Side-chain changes in a minibinder against UPF0201 protein YN1551_1676

The site on UPF0201 protein YN1551_1676 from Saccharolobus islandicus posed a problem of mixed chemistry. Its strands exposed hydrophobic side chains among acidic and basic ones, next to a loop and the end of a helix, so a binder had to cover nonpolar surface while accommodating charges of both signs. All structures and binding outcomes described here were computational predictions, and none was measured.

Target sequence: MVKVMVVAEVRPSEDVNKVLSAISNFFDFEKTNTRKEGIIDILVLEARTLKSLLKFHRVLRNERILDSARKYLMKGIEGNTIAFMIHKQAAAVGVLSFVDSDKESPLGAIKFYIEYQNPKEVVDWLAPRTAHGVPLWDNPIPPDV

Starting design, a helical minibinder of 81 residues: SMTPEEKAIEARAEELVKKVKEAIKKGNKKGYKEKSKLLRYVLSEYKKGNLTYEEYKMLEYAVLRKIAKAEFEEYKRLKAQ

Structure prediction before any mutation:
């Protein structure tokens, strides 16, 4: 069962391997699929566990963006799904930068989809609340159920 | 908890995405086409003065979030076949 999905466009001017590399800075995918939408390829990356997001978890702390990340993750909750987007060109250089829409990322955004029965537990794991930049808790990765 | 304005935006978004959700079930091309139409409609409502900038941003994000969930659910459904 797919627990995490990441989707990105690959424009004719782009190198698919560079897009894959950009995503791999944050996500340990297990499977890739590609489909065509006109002249654009749609790259779909899958993982079955939240362990696929351990790099994401580390980068949020290294870049000290927990408060911002929590805002985007919380507002991306819809039922059992968390959906959000990050800037593609920033990702290519290993920088995690949240965006509100595709148009904020010139070659399209990298789109993340996470499914979990209690999505707030995933948000609390990835992006705890902080006090003066210091996380108020450090939860273990939520169990796979 | 949501404000009355937030609840109104959520209800409007839920109604607007119905056609997109049905199109997603029929295929990626139809889903993409209807999604694009909806996003253009939301923008046009702002340009016509029927939405404030804040209402436009809230509505756009709400429809995008609901569409994203529907896209993910359909992908998983097809993978289970």
């Amino acid at each position: 069962m797919v627990k995490v999905m990441v989707v990105a466009e690959v424009r004719p001017s782009e190198d698919v391997n560079k897009v894959l590399s950009a995503i791999s800075n944050f996500f340990d995918f297990e499977k890739t699929n590609t489909r065509k939408e006109g002249i654009i390829d749609i790259l779909v990356l899958e993982a079955r566990t939240l362990k696929s997001l351990l790099k994401f978890h580390r980068v949020l702390r290294n870049e000290r963006i927990l408060d911002s990340a929590r805002k985007y993750l919380m507002k991306g909750i819809e039922g059992n799904t968390i959906a959000f987007m990050i800037h593609k060109q920033a990702a290519a250089v290993g920088v995690l930068s949240f965006v509100d829409s595709d148009k904020e990322s010139p070659l399209g955004a990298i789109k993340f989809y996470i499914e979990y029965q209690n999505p707030k537990e995933v948000v609390d794991w990835l992006a705890p609340r902080t006090a003066h930049g210091v996380p108020l808790w450090d939860n273990p990765i939520p169990p796979d159920v | 908890s949501m404000t009355p304005e937030e609840k109104a935006i959520e209800a409007r978004a839920e109604e607007l995405v119905k056609k997109v959700k049905e199109a997603i079930k029929k295929g990626n091309k139809k889903g993409y086409k209807e999604k694009s139409k909806l996003l253009r409609y939301v923008l046009s409502e702002y340009k016509k003065g029927n939405l404030t900038y804040e209402e436009y941003k809230m509505l756009e994000y709400a429809v995008l979030r609901k569409i994203a969930k529907a896209e993910f659910e359909e992908y998983k459904r097809l993978k289970a076949q």

The binder met the target mainly through its third helix. Each mutant was made from the current lead, initially the starting design, and compared with it. Residues belong to the binder unless marked as the target's.

The first mutant combined N28M, Y61N and E74Y. In helix 2, N28 had rested against target R35, while in helix 3, Y61 had lain against target K75 and E74 had lacked a stable partner. The mutant was predicted to bind far better and became the current lead. In a shifted pose, N61 hydrogen-bonded to the backbone of target K75, Y74 hydrogen-bonded to target E37, and M28 only grazed that glutamate. E14 and K35 also moved clear of like charges on target E78 and K111. New hydrogen bonds and reduced repulsion may both have helped, but no single change could be credited.

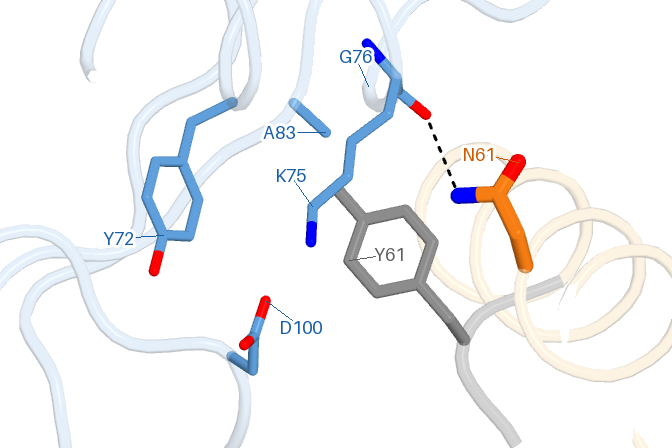
Y61N near target Y72, K75 and G76, with the old side chain in gray, the new one in orange and target residues in blue. The close-ups each come from a single predicted structure, whose polar contacts are dashed; a bond that most other predictions lack is treated as absent in the text.

L78E replaced a leucine near the end of helix 3 that lay against target R35 and made a backbone hydrogen bond to it. The change was predicted to be neutral and was not kept. The glutamate stayed against target R35 and formed a salt bridge with it, while K69 lost its hydrogen bonds to target N80 and T81. An exposed ion pair often barely repays the cost of displacing water, which may explain the lack of gain.

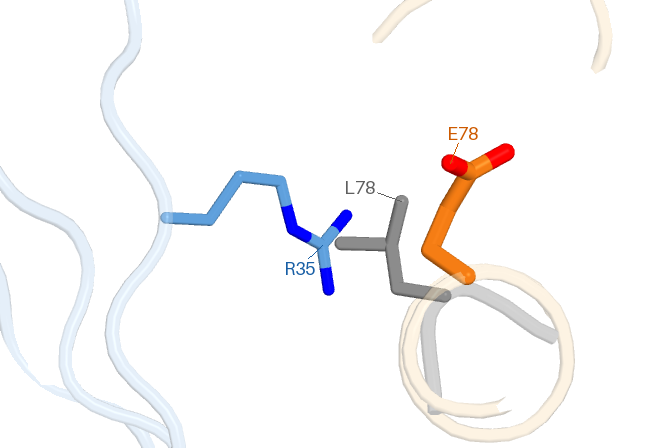
L78E beside target R35.

R65K, K69E and K79E altered three basic residues of helix 3. R65 had covered target K75 and G76 and formed a salt bridge with target E78. K69 had contacted target E78, N80 and T81, and K79 had paired with target E46. Predicted binding was far worse, and the current lead stood. K65 kept the salt bridge but no longer covered the target's helix end, and E69 put a negative charge against target E78. E79 paired with target K3 but sat near the acidic target E46. Lost packing and charge repulsion were plausible causes, although their shares could not be separated.

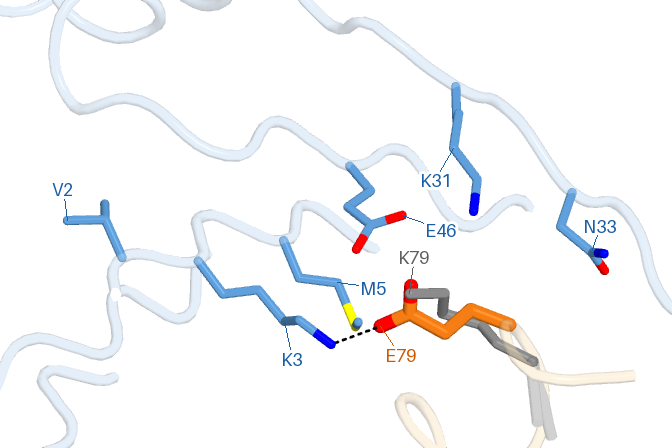
K79E among target K3, M5, K31, N33 and E46.

Another mutant joined R65K and K79E with F72L. R65 and K79 had been the partners of target E78 and E46, and the ring of F72 had spanned target M5, T81, Y113 and E115 on the strands. This set was predicted to be strongly deleterious and was dropped. The smaller L72 no longer reached target E115, and E79 paired with target K3 and K31. K65 again kept its salt bridge while losing target K75 and G76, which suggested, without isolating the effect, that positive charge alone could not replace the reach and flat guanidinium group of arginine.

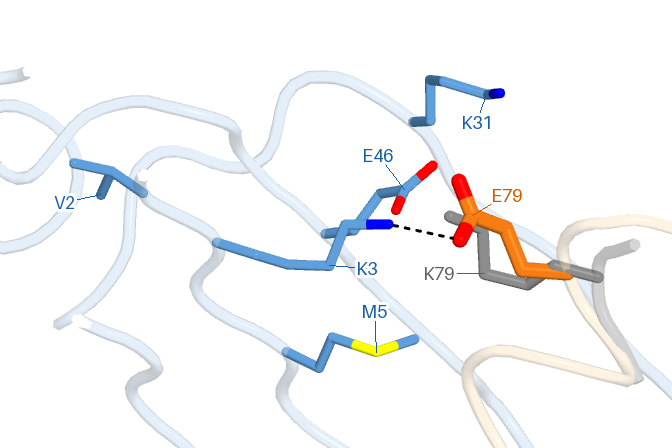
K79E with target K3, M5, K31 and E46.

K66R exchanged a helix 3 lysine, another salt-bridge partner of target E78, for arginine. The prediction was essentially unchanged, so the lysine stayed. R66 made only glancing contact with target E78. The salt bridge from this position was probably dispensable while R65 engaged the same carboxylate.

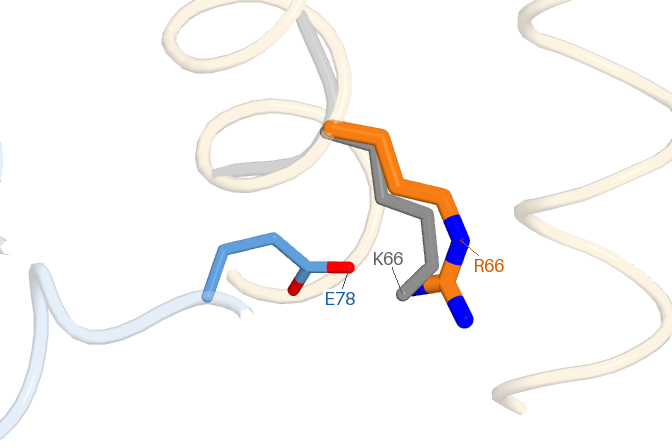
K66R beside target E78.

K69Q removed the charge from a side chain that lay along target E78 and hydrogen-bonded to target N80 and T81. It was predicted to be neutral and was not adopted. Q69 remained against target E78 and hydrogen-bonded to its backbone, so a positive charge appeared unnecessary here.

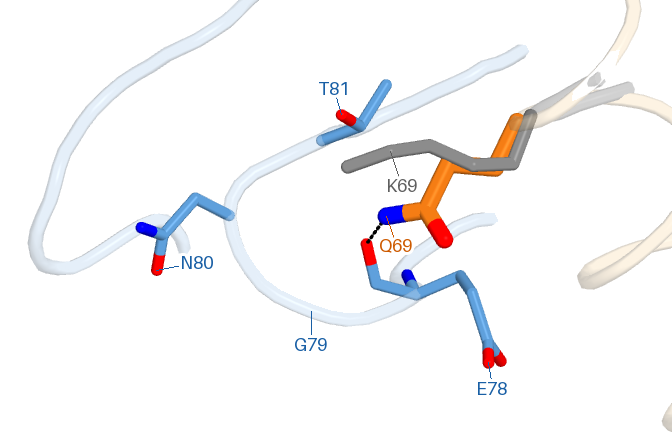
K69Q near target E78, G79, N80 and T81.

In helix 2, Y32K replaced a tyrosine that hydrogen-bonded to target K111. This mutant was predicted to bind better and became the current lead. K32 formed a salt bridge with target E9, on a strand. As the only change, it accounted for the gain, probably because a flexible cation paired with that carboxylate more favorably than the tyrosine had with the target's lysine.

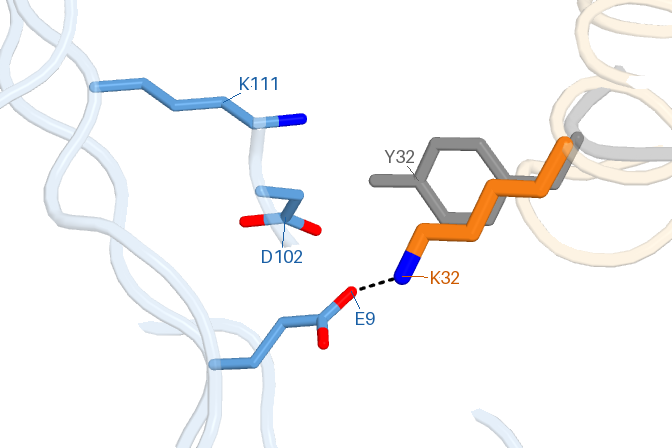
Y32K with target E9, D102 and K111.

K66R, Y74F and K79E were then made together. In the current lead, K66 paired with target E78, whereas Y74 and K79 only brushed target E37 and N33, respectively. The combination was predicted to be neutral and was set aside. R66 hardly reached target E78, and F74 had no lasting contact, suggesting that the tyrosine hydroxyl mattered little at this stage. E79 hydrogen-bonded to target N33, lay against target V44 and paired with target R35, but repulsion from target E46 may have offset these gains.

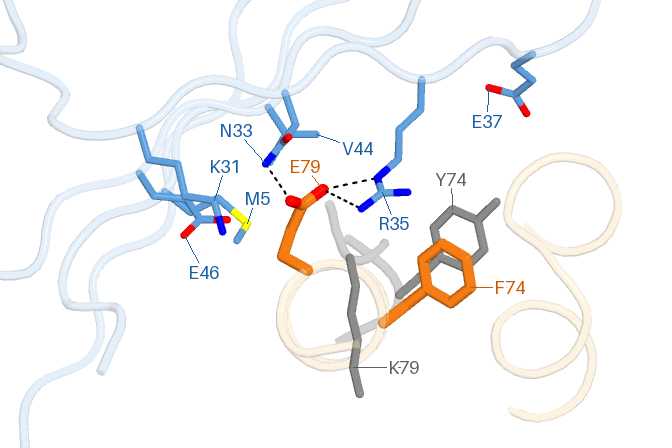
K79E and Y74F with target N33, R35, E37, V44 and E46.

The next mutant carried K66R, K69Q and F72M. Both lysines had contacted target E78, K69 had also hydrogen-bonded to target T81, and F72 had covered the patch around target M5 and Y113. The mutant was predicted to bind worse and was not kept. M72 touched the same target residues as the ring had, Q69 preserved the hydrogen bond, and R66 was largely disengaged. Because K66R and K69Q had each been neutral in the previous lead, replacing a rigid aromatic ring with a flexible chain was the likeliest cause, although a joint effect remained possible.

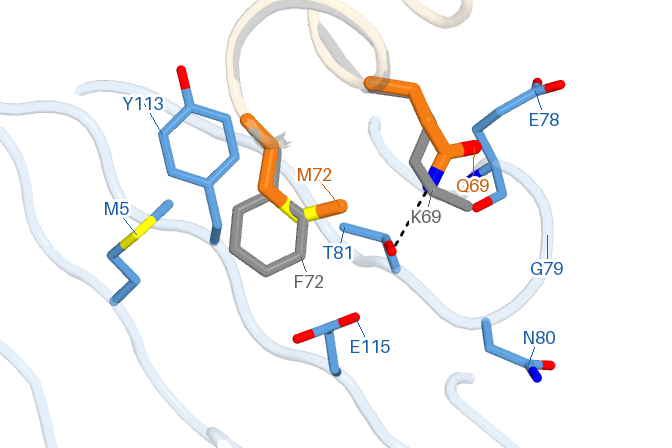
F72M and K69Q with target M5, E78, T81, Y113 and E115.

K29N, R65H and Q81W affected helix 2, helix 3 and the C terminus. K29 and Q81 had marginal contacts with target E37 and R35, while R65 stretched across target K75, G76 and E78. The predicted effect was strongly deleterious, leaving the current lead in place. Neither N29 nor W81 found a stable partner. H65 touched target K75 and G76 and took over from N61 in hydrogen-bonding to the backbone of target K75, but it made no salt bridge. Histidine is shorter than arginine and mostly uncharged, which probably contributed to the loss.

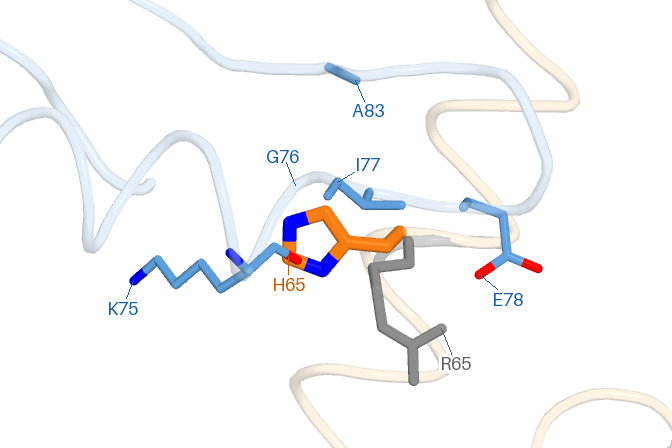
R65H beside target K75, G76, I77 and E78.

R65N, K69Y and Y75L ran along the contact face of helix 3. R65 and K69 had flanked target E78, and Y75 had rested on target V7, I42 and Y113. The mutant was predicted to bind far worse and was discarded. It could not be placed reliably on the target, so no new contacts could explain the result. Removing cations near the acidic loop together with a ring from the strands may have weakened too much of the interface at once.

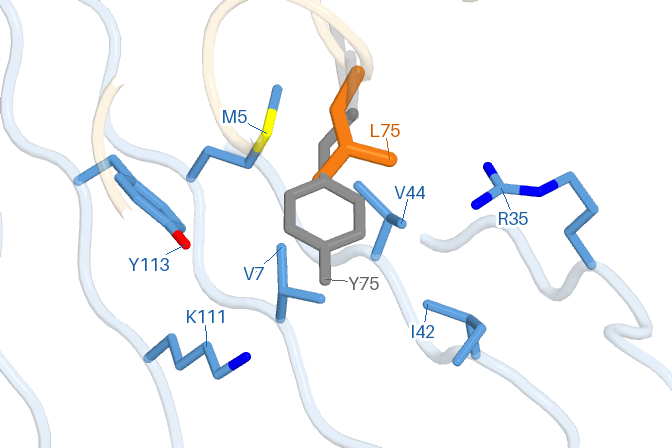
Y75L with target M5, V7, I42, V44 and Y113.

K66R, K69E and A80K changed the two lysines beside target E78 and a helix 3 alanine that had no regular partner. Much worse binding was predicted, and the changes were not retained. The binder adopted a different pose in which none of the new side chains held a contact. Since K66R alone had been tolerated, as had an uncharged residue at position 69, repulsion between E69 and target E78 was a reasonable inference, though A80K was not tested separately.

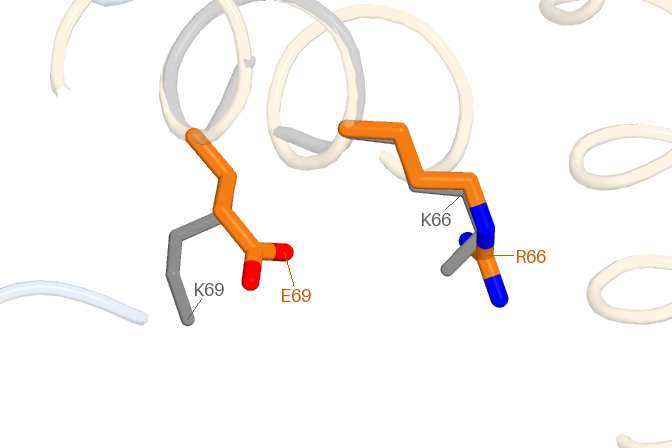
K69E and K66R, with the old binder laid onto the new pose and no target residue close enough to be drawn.

K66R and K79E were also combined with A80N. K66 had paired with target E78, K79 had skimmed target N33, and A80 had made no consistent contact. Predicted binding stayed about level, and the current lead was retained. N80 remained free of the target, and R66 scarcely met target E78. E79 again engaged target N33, R35 and V44 while lying close to target E46, consistent with attraction and repulsion roughly cancelling.

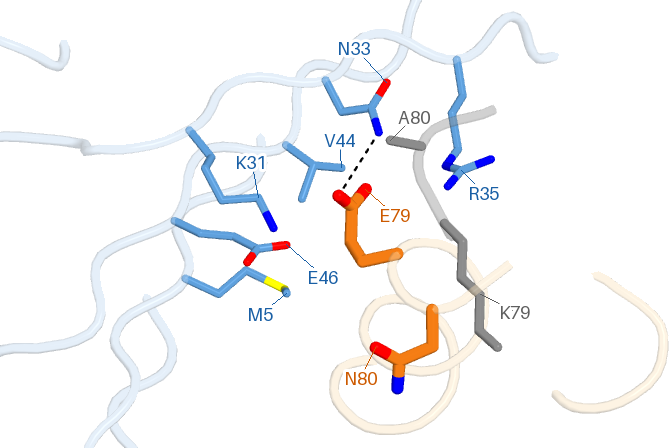
K79E and A80N with target N33, R35, V44 and E46.

M28P, K29S and K79V replaced residues with only slight contacts, M28 and K29 with target E37 and K79 with target N33. The set was predicted to be beneficial, and this mutant became the current lead. P28 settled against target E37, S29 had no steady partner, and V79 packed against target N33 and V44. Proline may have suited the start of helix 2 by restraining the backbone, and valine offered nonpolar contact without adding a charge among the target's mixed ones. The individual contributions were not resolved.

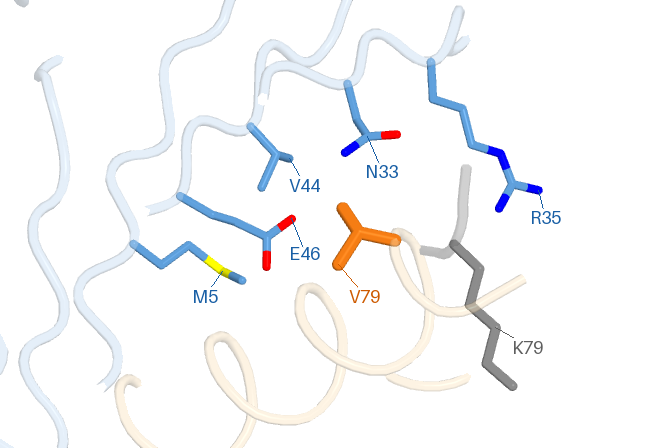
K79V among target M5, N33, R35, V44 and E46.

K69L put a nonpolar side chain where lysine had lain along target E78 and hydrogen-bonded to target N80 and T81. The change was predicted to be neutral and was not carried forward. L69 kept the packing against target E78 without the hydrogen bonds, implying that they added little. K32 also lost its salt bridge to target E9, a loss perhaps balanced by its moving away from the like charge of target R11.

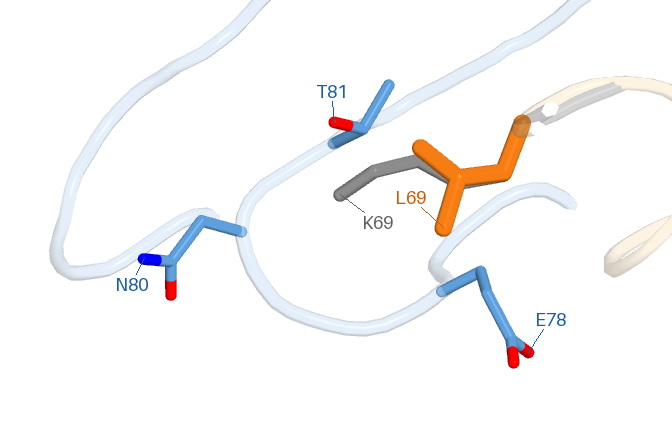
K69L near target E78, N80 and T81.

K32Y, N61Q and R65H changed the partners of target E9, the backbone of target K75 and target E78, respectively. This mutant was predicted to bind far worse and was not kept. Y32 offered target E9 a hydrogen bond in place of a salt bridge, and the longer Q61 made only faint contact with target K75. H65 hydrogen-bonded to that residue's backbone and touched target G76 and E78, but formed no ion pair. The lost salt bridges were likely contributors, in line with the earlier mutants at positions 32 and 65.

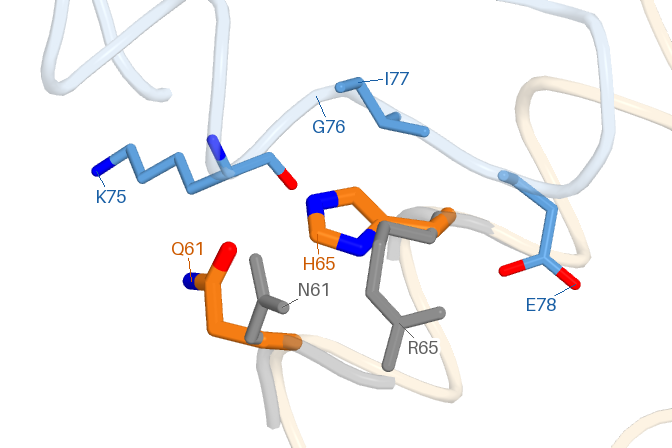
R65H and N61Q beside target K75, G76, I77 and E78.

The best design overall was the lead obtained with M28P, K29S and K79V, which differed from the start by N28P, K29S, Y32K, Y61N, E74Y and K79V. It was predicted to bind far better than the starting design, and its interface was modelled with confidence.

Final sequence: SMTPEEKAIEARAEELVKKVKEAIKKGPSKGKKEKSKLLRYVLSEYKKGNLTYEEYKMLENAVLRKIAKAEFEYYKRLVAQ

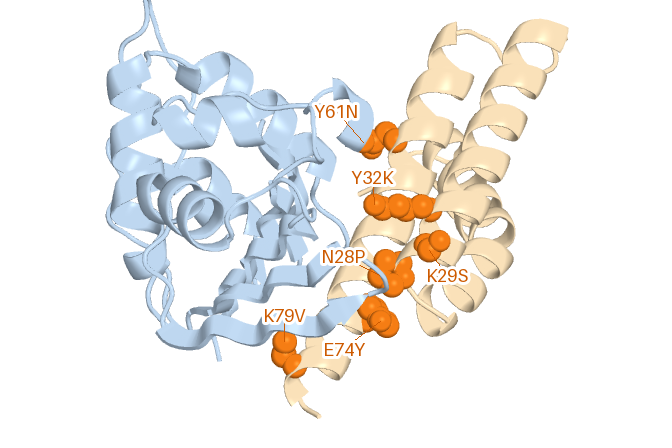
The whole final complex, with the target in pale blue, the binder in pale orange and the side chains that differ from the start as orange spheres.

Taken together, the predictions favored a helix that laid aromatic rings on the target's strands and an arginine against its acidic loop. R65 combined packing on target K75 and G76 with a salt bridge to target E78. F72 covered target M5, T81 and Y113, and Y75 covered target V7, I42 and Y113. Every mutant that replaced one of these three was predicted to bind worse, although each carried other changes too. Around this core, the predictions favored lysine at position 32 facing target E9 and, as parts of combined changes, asparagine at 61 for the backbone of target K75 and compact nonpolar residues at 28 and 79. E71 and K76 supplied salt bridges to target K111 and E115 but were never varied.

Position 69 accepted lysine, glutamine or leucine, and the alternatives tried at 66 and 78 made little difference on their own, while added salt bridges to target R35 brought no predicted gain. The predictions argued against shorter side chains at position 65, nonaromatic ones at 72 and, less certainly, 75, and an acidic residue at 69 beside target E78.